Q: One arginine stands out on this target, a positive charge on a strand with oily residues close by. What surrounds it? The target is a cytoplasmic protein from Actinomycetes, perhaps one domain of it, and the binder is an 85-residue miniprotein.
Target sequence: MQSDPVVTNPQFYRVIFENERVRVLEYLDRPGDETVPHRHPDSVMFTLTAFQRRLSSGGRSVDVDLPEGVARWLPAQEHSGSNIGDTATHTIFVELKEPVPATLTPGTPGTPGRPEPLGPDATERRGPLLD
Starting binder sequence: GLEEKIRAFAAIALAFIAAGLVEDEEMAKELKEFFEKVEKALGTDKKLLKEALKELKGLAEELSKTNKTLGKLFRKMIEIIEKSI

A: That residue is the target's Arg72. Near it lie Phe46, Val70 and Ala71, with Phe17, Leu48, Ile92 and Val94 extending the oily surface and Glu68 and Glu124 adding negative charge. The binder covers this face with helix 1, a loop and helix 4, and its Glu4 forms a salt bridge with Arg72. Everything here, structures and outcomes alike, is computed; none of it is measured in an assay.

Q: The starting design is the first template. What follows from Ala8 to Arg on helix 1 together with Leu70 to Gln on helix 4?

A: Predicted binding is much weaker, so the template stays. Ala8 packs on the target's Phe46, Val70 and Ala71, and Leu70 on its Phe17. The candidate has no dependable modelled placement, so its new contacts can't be read. Bulk and charge at 8 and polarity at 70 probably suit these oily spots poorly, but the two effects aren't separated.

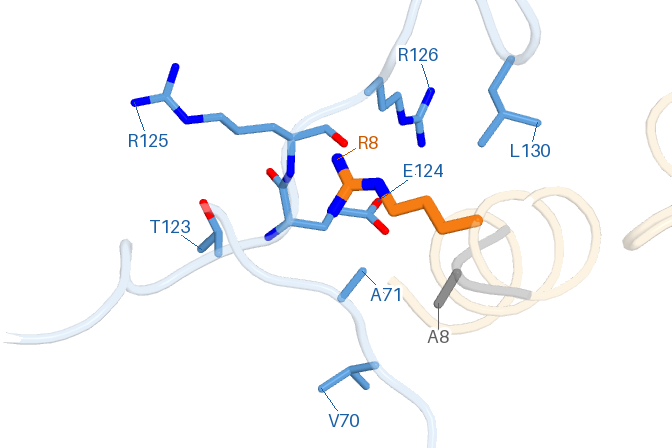
Ala8 to Arg, with the old side chain gray, the new one orange and target residues including Val70, Ala71 and Glu124 blue; the variant is laid onto the earlier pose. Dashes in these pictures mark polar contacts in a single prediction; only those that persist from model to model count as bonds in the text.

Q: Now a single mutation on helix 4, Met77 to Asp?

A: The modelled interface deteriorates sharply, and the template is unchanged. Met77 rests against the target's Phe46 and Leu48. With Asp, the model settles on no reliable pose. A likely reason is that a negative charge is a poor match for two oily side chains.

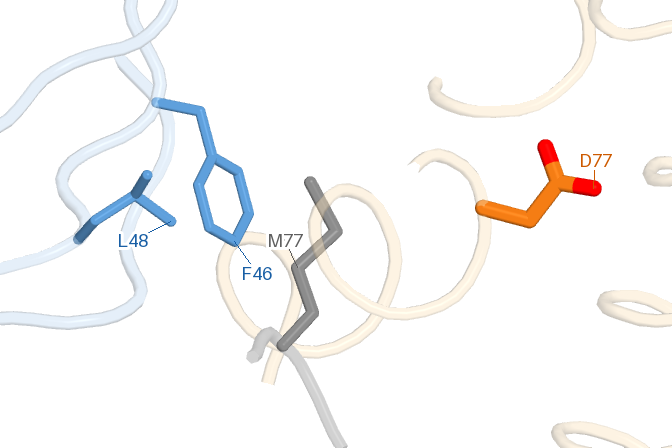
Met77 to Asp near the target's Phe46 and Leu48, the variant laid onto the earlier pose.

Q: Ile80 is also on helix 4. What does Ile80 to Val do?

A: It brings a large predicted loss and isn't kept. Ile80 touches the target's Leu48, Glu68 and Gly69; Val80 keeps the first two but loses Gly69. Elsewhere, the binder's Lys76 gains a salt bridge with Glu26 while its Arg7 loses one with Glu124. The smaller side chain may simply fill the site less well.

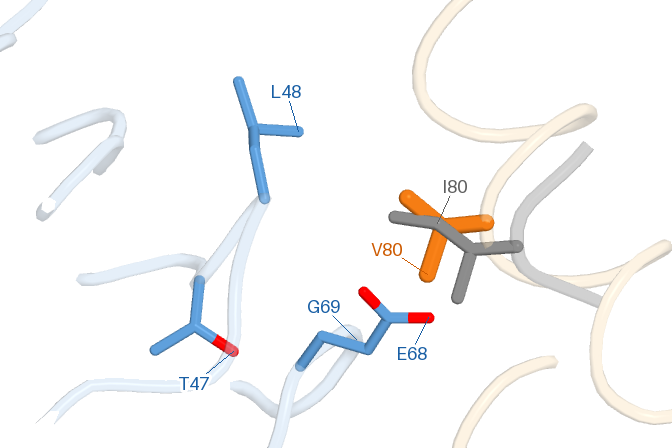
Ile80 to Val beside the target's Leu48, Glu68 and Gly69.

Q: And Arg7 to Ile on helix 1 with Ile80 to Ala?

A: This candidate is expected to be a far weaker binder, so neither mutation is adopted. In the template, Arg7 pairs with the target's Glu124, though Arg126 is an unfavorable like charge nearby, and Ile80 makes the contacts just described. No trustworthy pose emerges, so the contacts don't divide the blame.

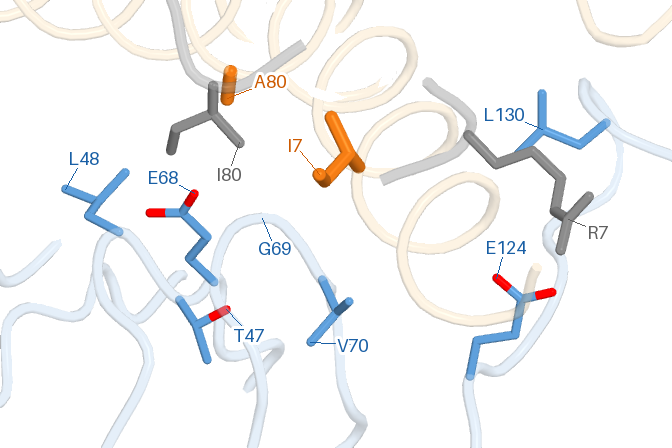
Arg7 to Ile and Ile80 to Ala, with the target's Glu124, Leu48 and Glu68 among the residues drawn; the variant is laid onto the earlier pose.

Q: Take Ala15 to Val on helix 1 with Leu21 to Val in the loop.

A: Predicted binding is stronger, and both mutations enter the template. Ala15 has no lasting contact, whereas Val15 packs on the target's Leu129. Val21 keeps Leu21's contact with Phe17. The added oily surface at 15 may help, though the pair is only tested together.

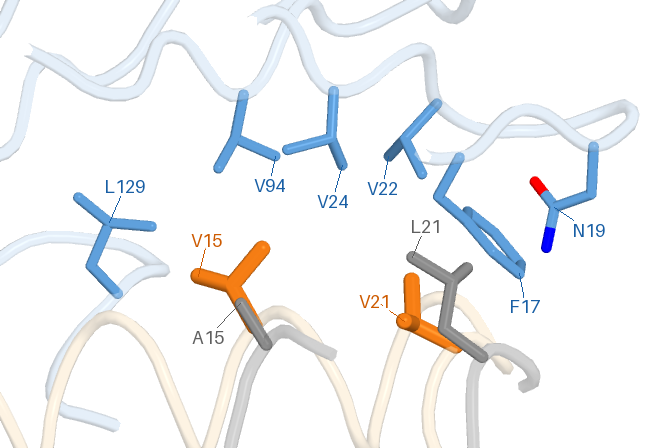
Ala15 to Val and Leu21 to Val, with the target's Phe17 and Leu129 among the residues drawn.

Q: With that template, what about Ala8 to Gln and Ala18 to Glu, both on helix 1?

A: The predicted loss is large, and the template stands. Gln8 keeps the target's Val70 and its side chain hydrogen-bonds to Ala71's backbone, but packing on Phe46 and Ala71 goes. Residue 18 loses its backbone hydrogen bond to Arg21, and the binder's Glu4 loses both Val70 and its salt bridge with Arg72. Which mutation does the damage is unresolved.

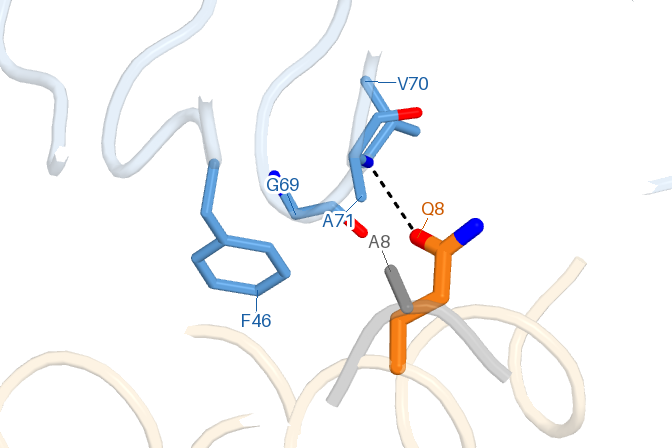
Ala8 to Gln near the target's Phe46, Val70 and Ala71.

Q: Arg7 to Lys and Leu14 to Val, again on helix 1?

A: Predicted binding is essentially unchanged, and the template is retained. Lys7 keeps the positive charge but not the salt bridge with the target's Glu124. Leu14 only grazes Leu129, and Val14 has no lasting contact. Neither original contact looks essential, although one change could mask the other.

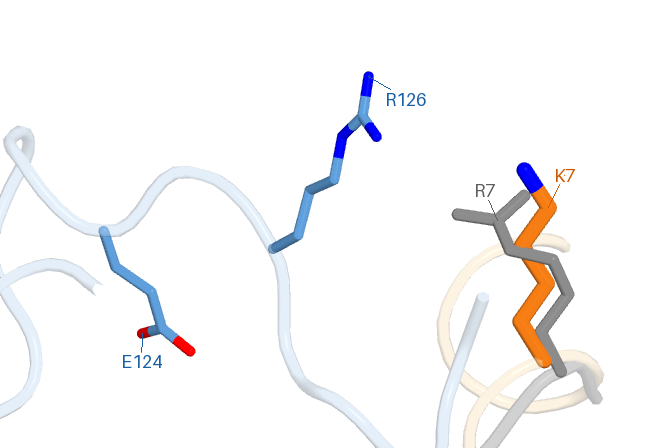
Arg7 to Lys near the target's Glu124 and Arg126.

Q: Gly20 sits in the loop after helix 1. What happens with Gly20 to Ala?

A: The modelled interface becomes much worse, so glycine remains. The whole pose shifts. Ala20 gains a backbone hydrogen bond to the target's Asn19, Asn67 gains one from its side chain to Ile16's backbone, and Leu70 packs on Phe17. Yet Glu4 loses Val70, Lys5 loses Gly69 and Ala8 loses Phe46. Glycine's extra flexibility may matter here.

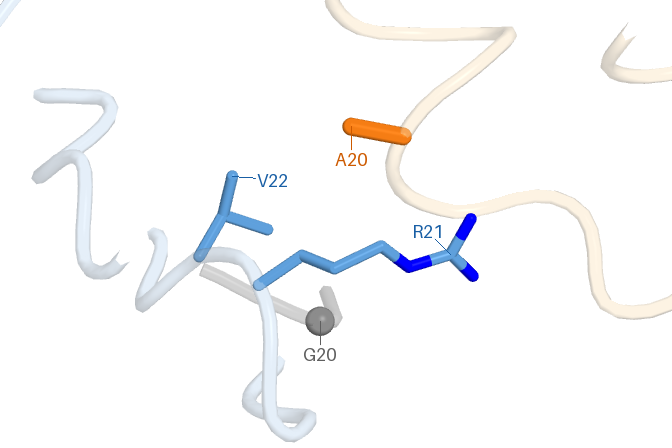
Gly20 to Ala near the target's Arg21 and Val22, the old binder laid onto the new pose.

Q: Ile80 to Ala, this time alone?

A: It is again expected to be a far weaker binder, and isn't carried forward. Ala80 retains only the target's Leu48, losing Glu68 and Gly69. Nearby contacts rearrange: Lys76 gains a salt bridge with Glu26, while Thr69 loses Ile16 and Leu73 trades Leu48 for Ile16. As with valine, too little side chain is the likely problem.

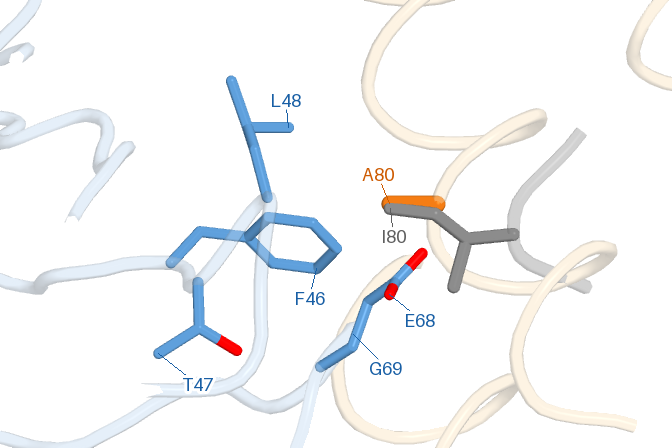
Ile80 to Ala beside the target's Leu48, Glu68 and Gly69.

Q: Two more on helix 4: Thr69 to Leu and Lys83 to Tyr?

A: Predicted binding is weaker, and the template holds. Leu69 still packs on the target's Ile16, as Thr69 does. Lys83 has a salt bridge with Glu68, and Tyr83 has no lasting contact. Losing that charge pair may contribute, but the mutations aren't tested apart.

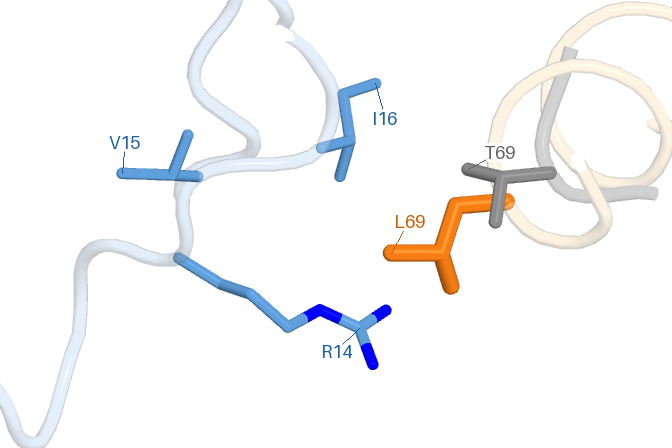
Thr69 to Leu near the target's Ile16.

Q: On helix 1, Arg7 to Glu with Phe16 to Ile?

A: There is a predicted loss, so neither is kept. Glu7 gives up the salt bridge with the target's Glu124, which it would repel. Phe16 packs on Val24 and Val94, while Ile16 keeps only Val94. Ile80 also loses Gly69. The two mutations can't be ranked against each other.

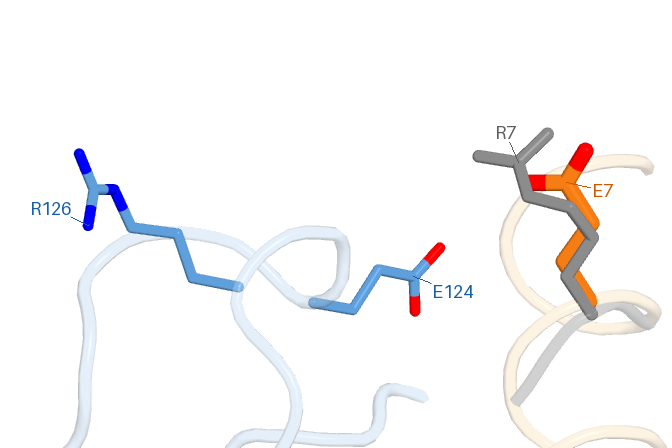
Arg7 to Glu near the target's Glu124 and Arg126.

Q: Ala18 to Gln on helix 1 with Ile80 to Tyr on helix 4?

A: The modelled interface deteriorates badly, leaving the template in place. Before the change, Ala18 makes a backbone hydrogen bond to the target's Arg21, and Ile80 packs on Leu48, Glu68 and Gly69. The candidate's placement is too uncertain to read new contacts. Tyrosine may be too bulky or polar at 80, but Gln18 clouds the result.

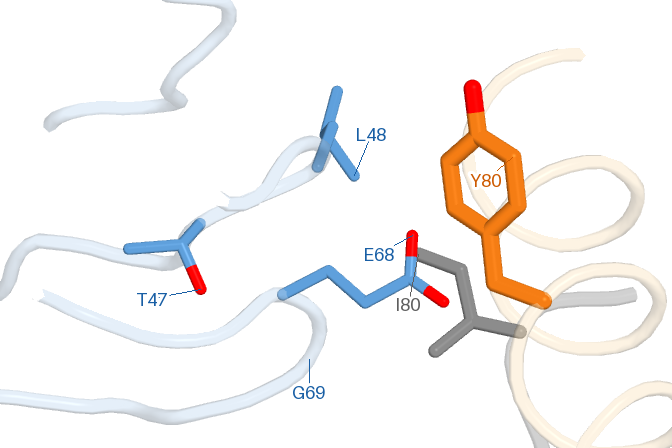
Ile80 to Tyr near the target's Leu48, Glu68 and Gly69, the variant laid onto the earlier pose.

Q: What about Lys5 to Gly on helix 1, by itself?

A: Predicted binding is much weaker, and lysine stays. Lys5 packs on the target's Gly69; Gly5 hardly reaches it, and Ile80 loses Gly69 too. Glycine has no side chain to offer and tends to loosen a helix, either of which may explain the loss.

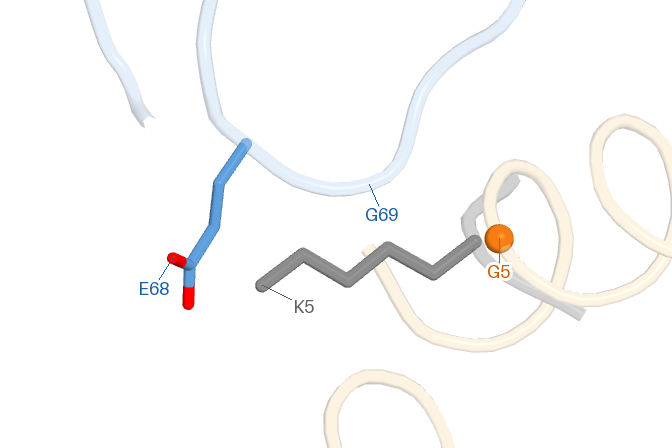
Lys5 to Gly near the target's Glu68 and Gly69.

Q: Phe9 to Pro and Ala11 to Leu, also on helix 1?

A: This is expected to be a weaker binder, and the template isn't replaced. Phe9 only brushes the target's Phe46, while Pro9 packs on Val44, Ala71 and Arg72 in a different pose. Ala11's slight touch on Leu129 and Leu130 disappears with Leu11. Proline often disrupts helices, a possible reason that new contacts don't help.

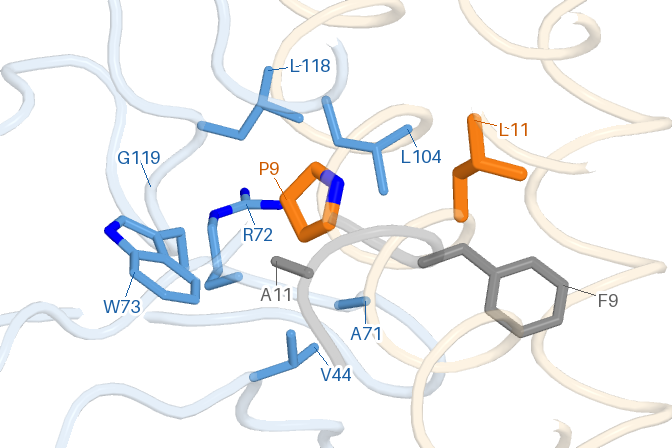
Phe9 to Pro and Ala11 to Leu, with the target's Val44, Ala71 and Arg72 among the residues drawn; the old binder is laid onto the new pose.

Q: Ile12 to Leu with Ala18 to Ser, still on helix 1?

A: Predicted binding is about level, so the template is kept. Leu12 holds the target's Phe46 but loses Val44, and Ala8 and Met77 lose Phe46. Ser18 preserves the backbone hydrogen bond to Arg21. Similar oily character at 12 may explain the tolerance.

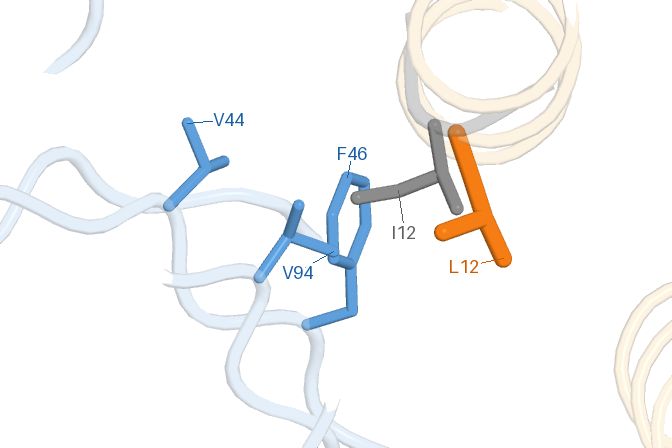
Ile12 to Leu near the target's Val44, Phe46 and Val94.

Q: Lys5 to Asn on helix 1 with Leu73 to Tyr on helix 4?

A: The modelled interface is worse, and both are dropped. Asn5 hardly meets the target's Gly69. Tyr73 keeps Leu48 and Ile92, adds Ile16 and Glu26, and hydrogen-bonds to Glu26. But the pose shifts and Glu4 loses its salt bridge with Arg72. Extra contacts at 73 don't offset the rest, and the contacts don't settle why.

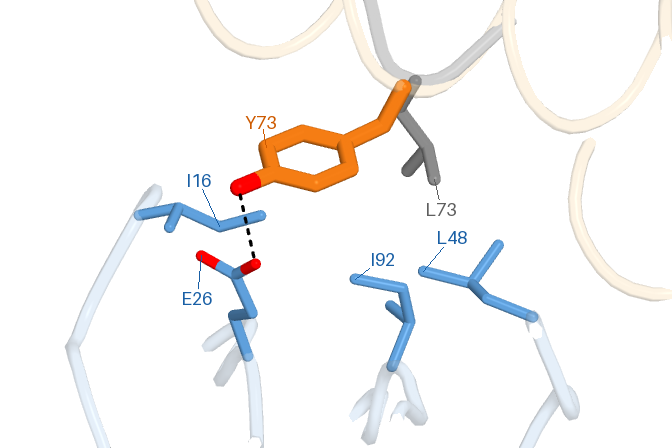
Leu73 to Tyr near the target's Ile16, Glu26, Leu48 and Ile92, the old binder laid onto the new pose.

Q: Glu4 to Asp and Leu14 to Val on helix 1?

A: A predicted loss follows, and the template continues. Glu4 packs on the target's Val70 and pairs with Arg72, despite the like charge of Glu124 nearby. Asp4 barely meets Gly69 and loses both. Its shorter side chain may not reach, though Val14, which grazes Leu130, is changed as well.

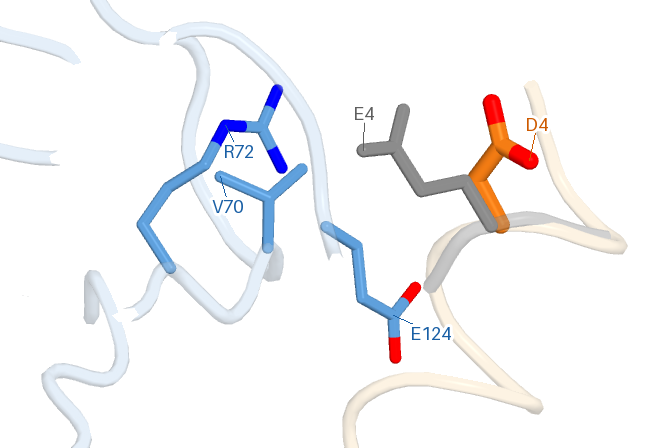
Glu4 to Asp near the target's Val70, Arg72 and Glu124.

Q: Ala8 to Ser alone?

A: Predicted binding is stronger, and Ser8 joins the template. It keeps Ala8's packing on the target's Phe46, Val70 and Ala71, and its side chain adds a hydrogen bond to Ala71's backbone. Serine probably suits the spot by being both small and polar.

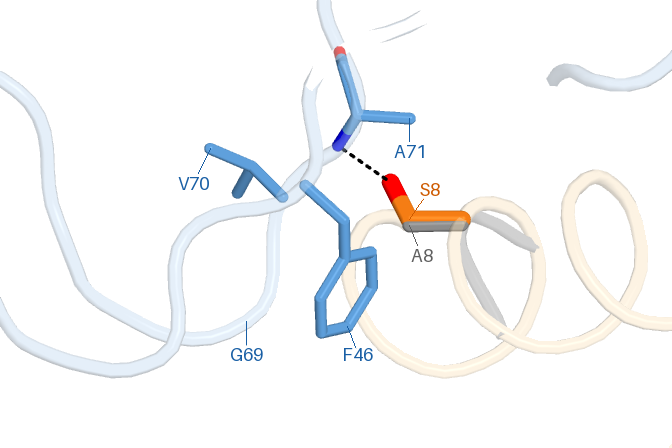
Ala8 to Ser near the target's Phe46, Val70 and Ala71, the old binder laid onto the new pose.

Q: Leu14 to Tyr on helix 1 with Leu70 to Ile on helix 4?

A: The modelled interface improves, and both mutations are carried forward. The contacts explain little: residue 14 has no lasting contact before or after, and Ile70 merely grazes the target's Phe17, which Leu70 doesn't steadily touch in this template.

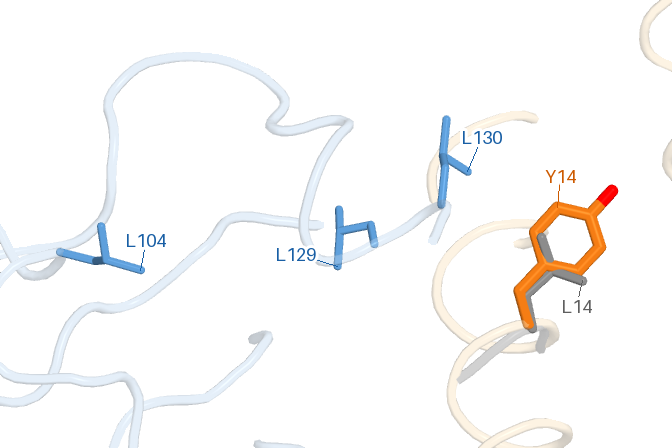
Leu14 to Tyr, with the target's Leu104, Leu129 and Leu130 drawn.

Q: Which design is best overall?

A: It is the template with Ser8, Tyr14, Val15, Val21 and Ile70, predicted to bind far more strongly than the starting design.
Final binder sequence: GLEEKIRSFAAIAYVFIAAGVVEDEEMAKELKEFFEKVEKALGTDKKLLKEALKELKGLAEELSKTNKTIGKLFRKMIEIIEKSI

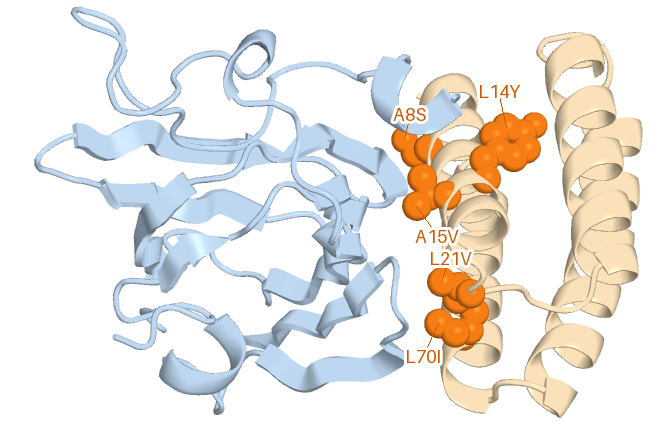
The whole final complex, target pale blue and binder pale orange, with side chains that differ from the start as orange spheres.

Q: So what does this target want from a binder?

A: The predictions favor a small, polar residue at 8, where serine fits against Phe46, Val70 and Ala71; the larger Arg and Gln fare badly, though only in pairs. They favor isoleucine at 80, since valine and alanine each lose heavily alone. Oily side chains suit 12, 16, 73 and 77, with an acidic residue at 77 one to avoid. Lys5 is worth keeping over glycine, as is Gly20 over alanine.

Charge also matters: Glu4 faces Arg72 and Lys83 faces Glu68, and candidates that lose either pair do worse, though never through that change alone. Arg7's pairing with Glu124 looks less critical. Valines at 15 and 21 are favored as a pair, as are Tyr14 and Ile70, so credit within each pair stays open.